# Reading a minibinder's interface with a YbjN domain protein

Target, a YbjN domain-containing protein from Gleimia hominis: MSDLTVTFDRVKAAAQRLKWDFDVAEGEETLIAGFEDAFVTVPFQPEVLTCVTFDPNTAVPMDQFDAVAAWANQWNTTCLYGNAYAKVNEHAGNVALVTSAGVPIHEGATDAQLDSWLLTIVGACVHACAEFRAHRQAE

Starting minibinder, 88 residues: MIERYLLRKARRAFEKNPDADIAEAPIKAAKGKKFYLAIYRDEESGRYYVIIISNEEQKEAAKRIFEEHGGKLKGAPPFFFVVPVKKR

Modelled complex:
Amino acid sequence: MSDLTVTFDRVKAAAQRLKWDFDVAEGEETLIAGFEDAFVTVPFQPEVLTCVTFDPNTAVPMDQFDAVAAWANQWNTTCLYGNAYAKVNEHAGNVALVTSAGVPIHEGATDAQLDSWLLTIVGACVHACAEFRAHRQAE
Amino acid sequence: MIERYLLRKARRAFEKNPDADIAEAPIKAAKGKKFYLAIYRDEESGRYYVIIISNEEQKEAAKRIFEEHGGKLKGAPPFFFVVPVKKR
């Protein structure tokens, strides 16, 4: 086991070790799952492992774009890992808060590192979604 | 980013019910409650419309949205995806 190259198969194995049930978008090399109240995607690339997440129940009308963007900006100034941004869905005519986090992997990783990194990037994104949901409910 | 995944889910959901306009497909849950895709097939536009739902109430709301709007949604509806249906 001297080859520490991160492959999509190894990312799938990490999710399995974490006991996550998940769908695989093989053609996009992406894990897809519900996680608490959030829709989670984990796209794989050779250089970076990324989580991109949103809570579909907190989408807002287009006229609230600035409010979502302002919340995201404030969140980004205080969060330690990851980021949030307002994303327009033009077909639906609404706005979602999207959260993302990534870790560089081109230098390789052990299984323990992959497990920890995967949990960390998903956890950061899901936490940001939960905080936005709480903010929305308090208004 | 996940359009091919959504297209595959939609096609498989309608293979079991080829005459239906509305179907659903499960999304696996890593932790917490299970999500589903509520899928509407609009033959005139050649598109699938996909809403992520988590309960029967949301499923019925998605069905009303699909039936009333035909893929042109306004206001604050559930967040959704539009996936083109490729011709054979």

The site spanned the target's strands and loops from Trp20 to Phe39, mixing hydrophobic side chains with acidic ones, and extended to its Phe54–Pro61 and Asn89–Ala96 stretches. Every structure and effect on binding described here came from computation, not experiment. Each candidate carried mutations in the binder and was compared with the parent, the best design up to that point.

## Candidate 1

With Lys28 to Arg, Lys31 to Asn and Val82 to Tyr, the candidate was predicted to bind worse than the parent and was dropped. The original side chains had rested against the target's Asp21–Asp23, Phe35 and His91, respectively. No reliable complex emerged, so the cause stayed unclear.

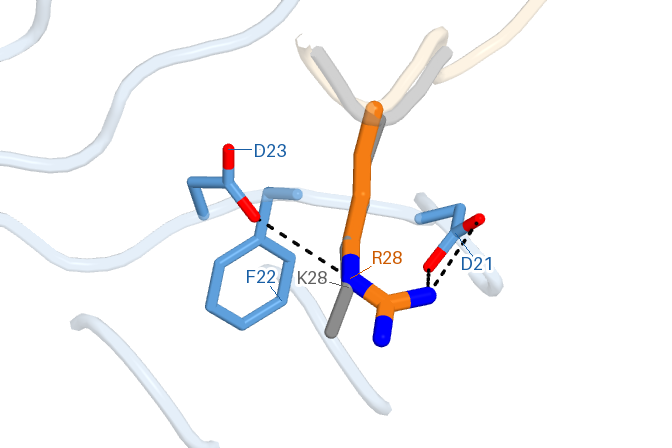
Lys28 to Arg, with the old side chain gray, the new one orange and target Asp21, Phe22 and Asp23 blue. The close-ups each come from a single predicted structure, whose polar contacts are dashed; a bond that most other predictions lack is treated as absent in the text.

## Candidate 2

Tyr5 to Trp and Phe79 to Pro appeared to boost predicted binding, giving a new parent. Trp5 lost tyrosine's hydrogen bond to target Asp23 but still lay against target Asp23, Ala25 and Ile32, a surface its broader ring may suit. Pro79 gave up phenylalanine's packing on target Phe54 and Asn89.

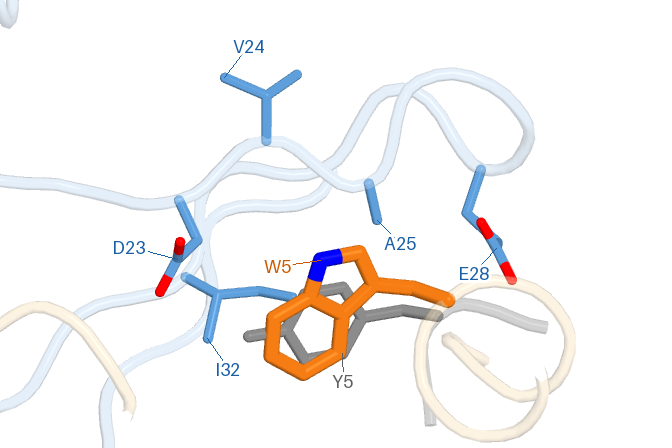
Tyr5 to Trp beside target Asp23, Ala25, Glu28 and Ile32.

## Candidate 3

Introducing Lys28 to Leu and Gly75 to Met sharply lowered predicted binding, and the parent stayed. The binding mode became uncertain. Gly75 had only grazed target Ala92, whereas Lys28 had lain between target Asp21 and Asp23, where losing a positive charge could plausibly hurt.

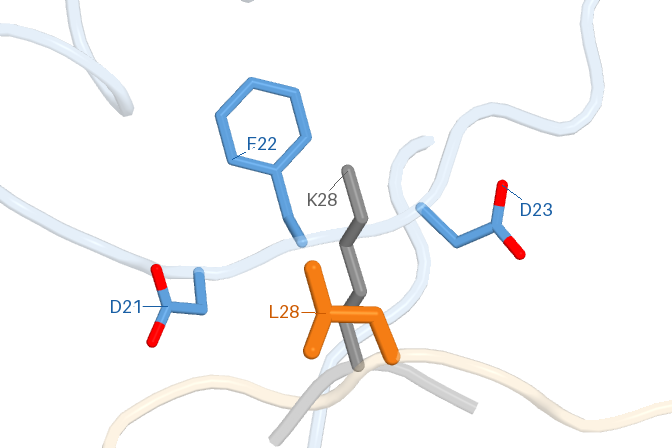
Lys28 to Leu beside target Asp21, Phe22 and Asp23.

## Candidate 4

With Ala29 to Gly and Leu73 to Arg, the modelled interface bound far worse and was rejected. Ala29 had packed against target Gly34, which glycine hardly reached; glycine may also have loosened the binder's loop. Neither residue at position 73 made lasting contact.

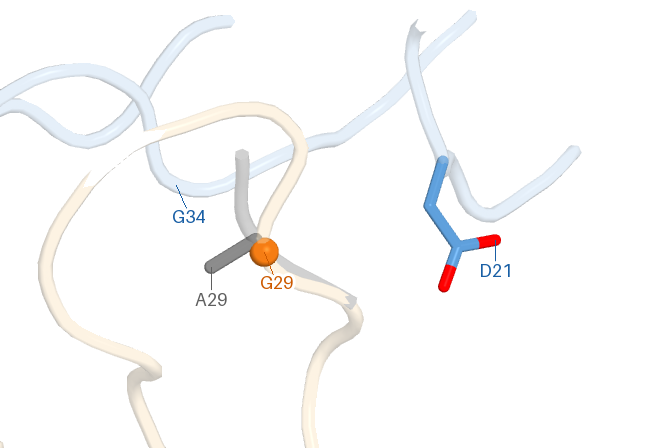
Ala29 to Gly near target Asp21 and Gly34.

## Candidate 5

Following Arg4 to Lys, Lys33 to Pro and Phe35 to Arg, predicted affinity increased, and this became the parent. Lys4 shifted its packing from target Gly27 to Glu28. Pro33 surrendered a salt bridge to target Asp37, but Arg35 formed one, trading aromatic packing for hydrogen bonds to the target's Glu36–Asp37 backbone. Arginine may thus have taken over the charge pairing.

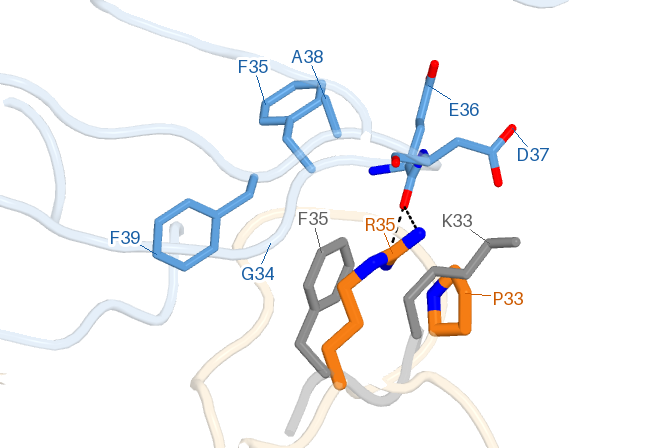
Phe35 to Arg and Lys33 to Pro along target Gly34–Phe39.

## Candidate 6

With Ile2 to Val, Lys28 to Arg and Ala29 to Met, the computed interaction lost strength, so the parent stood. Arg28 formed salt bridges with target Asp21 and Asp23 but lost its backbone hydrogen bond to the latter, and Met29 packed on target Gly34. The shorter Val2 left target Thr30 and Ile32, while the binder's first helix lost hydrogen bonds to target Glu28. Those losses may have outweighed the new salt bridges.

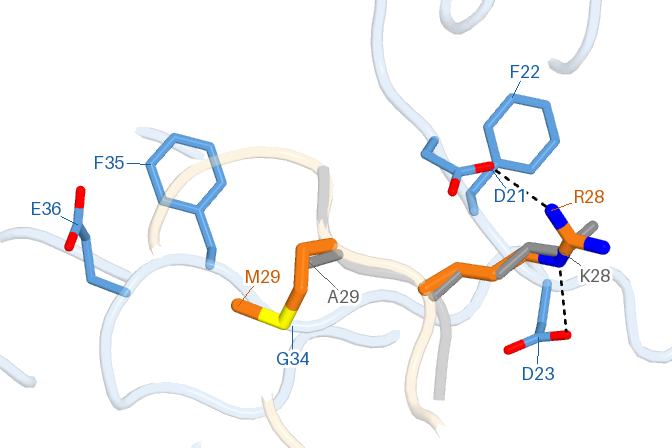
Lys28 to Arg and Ala29 to Met near target Asp21–Asp23 and Gly34.

## Candidate 7

The candidate with Ala30 to Ile, Arg35 to Leu and Gly75 to Gln was predicted to bind better and replaced the parent. Ile30 added target Ala33 to alanine's contacts with Trp20 and Phe35, perhaps filling this hydrophobic patch better, though a backbone hydrogen bond to target Asp21 disappeared. Leu35 exchanged arginine's polar bonds for packing on target Gly34 and Phe39. Gln75 made no persistent contact.

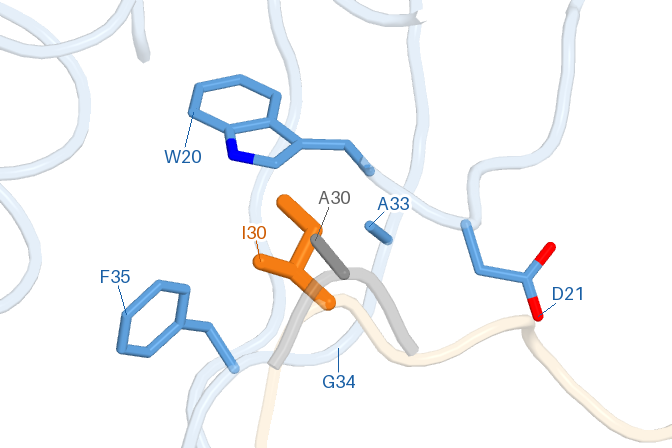
Ala30 to Ile among target Trp20, Ala33 and Phe35.

## Candidate 8

Pro26 to Leu, Lys72 to Asn and Leu73 to Met appeared to compromise predicted binding severely and were discarded. The binder could no longer be placed reliably. Only Leu73 had steadily touched the target, at His91, so contacts explained little; losing the rigid proline might have disturbed the binder's own shape.

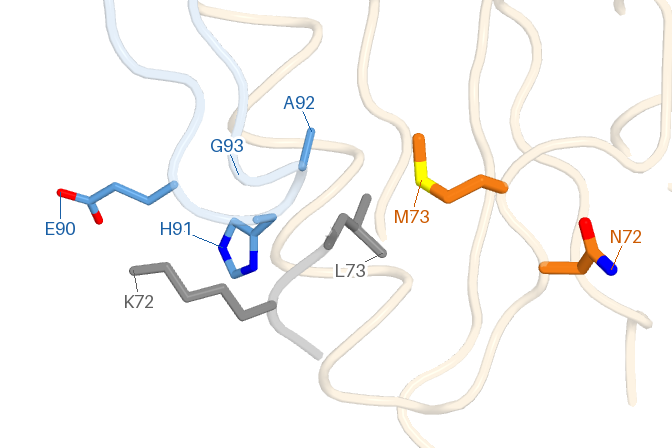
Leu73 to Met and Lys72 to Asn, overlaid on the parent's pose near target Glu90–Gly93.

## Candidate 9

Introducing Lys28 to Leu and Pro78 to Ala greatly lowered predicted binding, leaving the parent in place. Again there was no dependable pose. Pro78 had merely brushed target Pro56, Ala59 and Asn94, making the loss of lysine beside the target's aspartates the likelier cause.

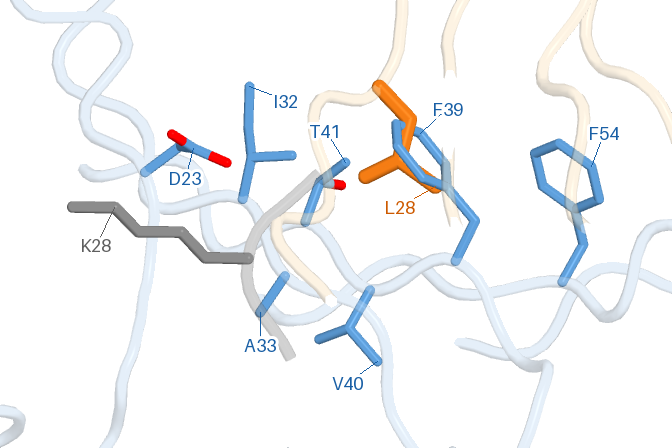
Lys28 to Leu, overlaid on the parent's pose with target Asp23, Ile32, Ala33 and Phe39.

## Candidate 10

With Pro78 to Ser and Pro79 to Phe, the modelled interface bound about as well, and the parent was retained. Ser78 gained a backbone hydrogen bond to target Asn94. Phe79, like proline, touched target Phe54, but reached Asn89 and Ala96 instead of Pro56. This loop apparently had more than one workable fit.

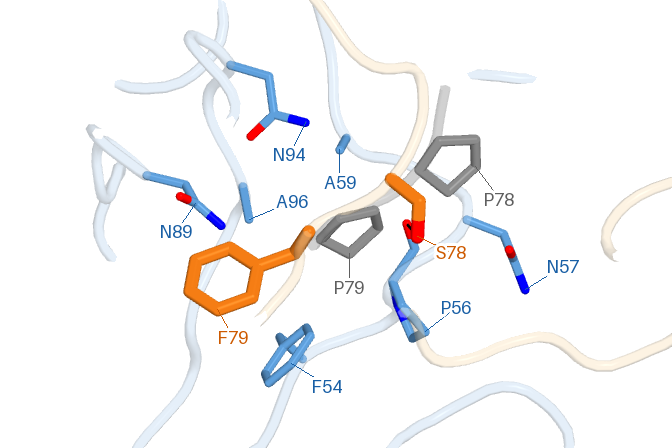
Pro79 to Phe and Pro78 to Ser near target Phe54, Pro56, Asn89 and Asn94.

## Candidate 11

Following Lys28 to Leu and Pro77 to Ile, predicted affinity decreased steeply, and neither was kept. The pose was unresolved, although Pro77 had held no steady contact. Leu28 had now accompanied large losses with three different partner mutations, strongly suggesting that it suited this acidic spot poorly.

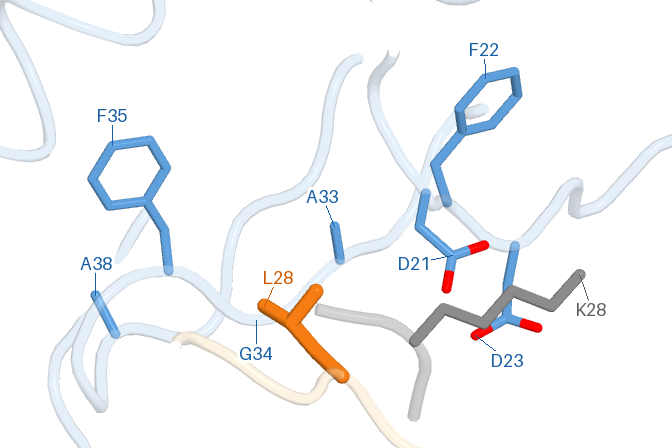
Lys28 to Leu, overlaid on the parent's pose near target Asp21–Asp23 and Gly34.

## Candidate 12

With Lys31 to Ala and Ile52 to Lys, the computed interaction lost much of its strength, and the parent remained. Ala31 kept the backbone pairing with target Glu36 but lost the salt bridge. Lys52 turned from target Phe39 and Phe54 to bond with Asp37, and the binder's Leu35 also left Phe39. A new salt bridge was probably poor compensation for uncovering these rings.

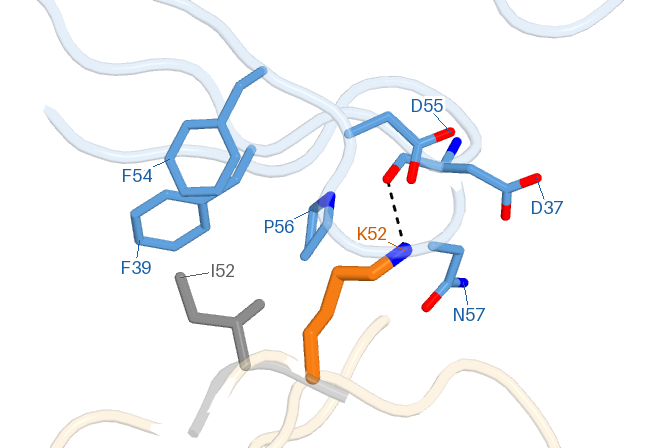
Ile52 to Lys near target Asp37, Phe39, Phe54 and Pro56.

## Candidate 13

The candidate with Ile53 to Ala and Pro84 to Val was predicted to bind better and became the parent. Val84 packed against target His91, which proline had not steadily reached. Position 53 stayed out of the interface, so any contribution from it was probably indirect.

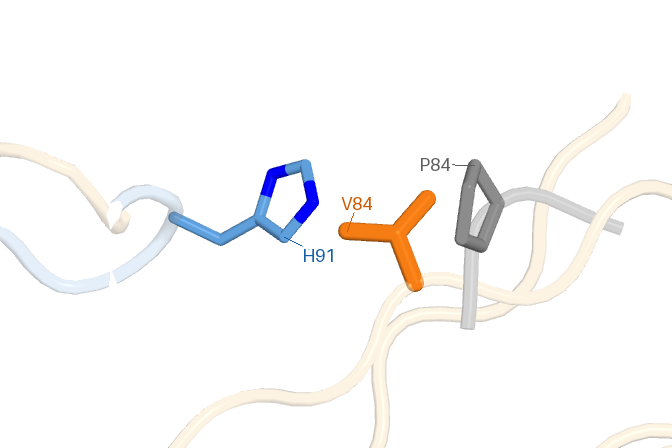
Pro84 to Val beside target His91.

## Candidate 14

Leu35 to Phe and Glu67 to Arg appeared to boost predicted binding and were carried forward. The restored phenylalanine kept leucine's contacts with target Gly34 and Phe39 and also covered Glu36, Asp37 and Ala38, suggesting that a broad ring fitted this turn. Position 67 made no lasting contact, though its charge reversal could have helped against an acidic target.

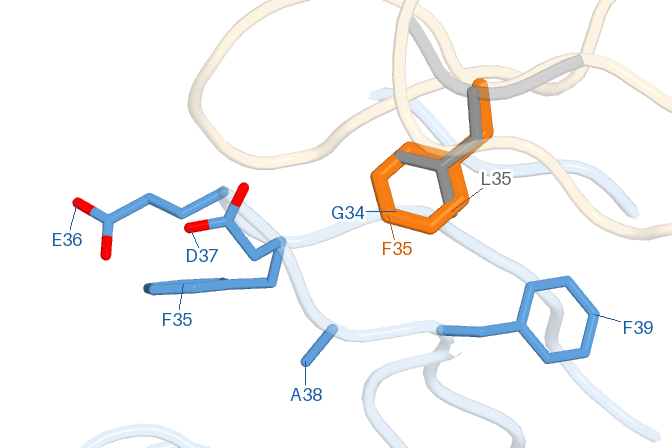
Leu35 to Phe against target Gly34–Phe39.

## Candidate 15

Introducing Ile27 to Thr and Pro78 to Asn lowered predicted binding, so both were dropped. Thr27 lost isoleucine's packing on target Phe39, and Asn78 lost proline's on target Val60 and Pro61. Each put a polar group where a nonpolar one had met hydrophobic surface, a plausible cost.

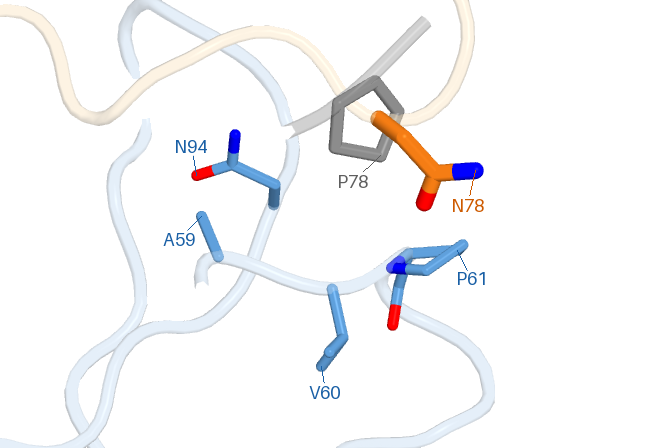
Pro78 to Asn near target Ala59, Val60 and Pro61.

## Candidate 16

With Ile52 to Phe and Lys74 to Trp, the modelled interface bound worse, and the parent was kept. Phe52 reached target Phe54 and Pro56 as well as Phe39, while Trp74, like lysine, only skimmed the target's His91 loop. The binder's Phe35 lost touch with target Glu36, but the contacts gave no clear explanation.

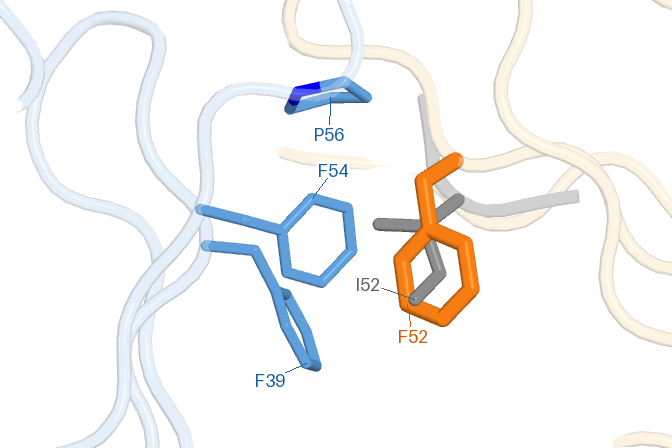
Ile52 to Phe among target Phe39, Phe54 and Pro56.

## Candidate 17

Following Glu3 to Leu, Ile30 to Tyr and Gln58 to Arg, predicted affinity decreased markedly, and the candidate was rejected. Glu3's backbone had hydrogen-bonded to target Glu28, and Gln58 to target Asn57. Tyrosine may have been too bulky for isoleucine's place by target Trp20 and Phe35, but without a trustworthy pose this remained a guess.

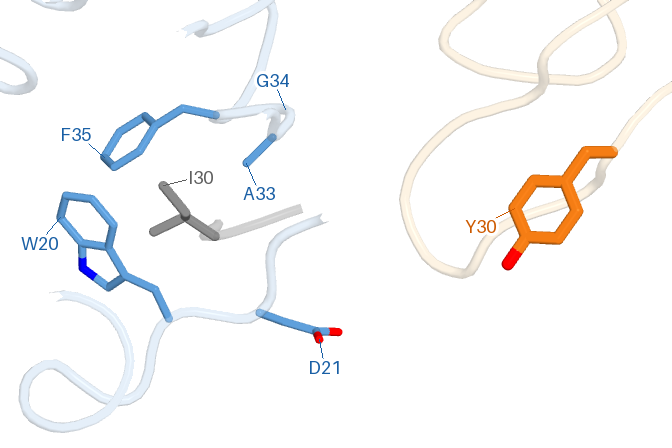
Ile30 to Tyr, overlaid on the parent's pose near target Trp20, Ala33 and Phe35.

## What this target wants from a binder

Candidate 14 was the best design, predicted to bind far better than the start and with a confidently modelled interface.

Final sequence: MIEKWLLRKARRAFEKNPDADIAEAPIKAIKGPKFYLAIYRDEESGRYYVIIASNEEQKEAAKRIFREHGGKLKQAPPPFFVVVVKKR

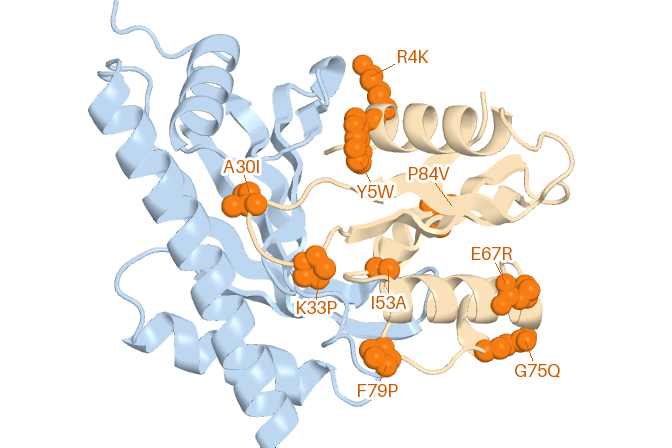
The final complex, with the target pale blue, the binder pale orange and side chains differing from the start as orange spheres.

Because mutations came in groups, individual preferences remain inferences. The predictions favored a binder loop at positions 28–31 that paired its backbone with target Gly34 and Glu36. Along it, they favored Lys28 beside the target's aspartates, Ala29 against Gly34, a medium hydrophobic residue such as Ile30 by Trp20 and Phe35, and Lys31 opposite Glu36.

They also favored covering target Phe39 with the binder's Ile2, Ile27, Ile52 and Phe35, although position 35 accepted arginine and leucine in improved designs too. Trp5 lay on target Ala25 and Ile32, while the backbone of its helix bonded to target Glu28. At the other end, the binder's nonpolar 78–84 stretch met target Phe54, Pro61 and His91, and Gln58 bonded to target Asn57.

The predictions argued most consistently against replacing Lys28, especially with leucine. More tentatively, they disfavored glycine at 29, tyrosine at 30, a polar residue at 27, and lysine or phenylalanine at 52. Extra salt bridges did not rescue designs that lost packing elsewhere.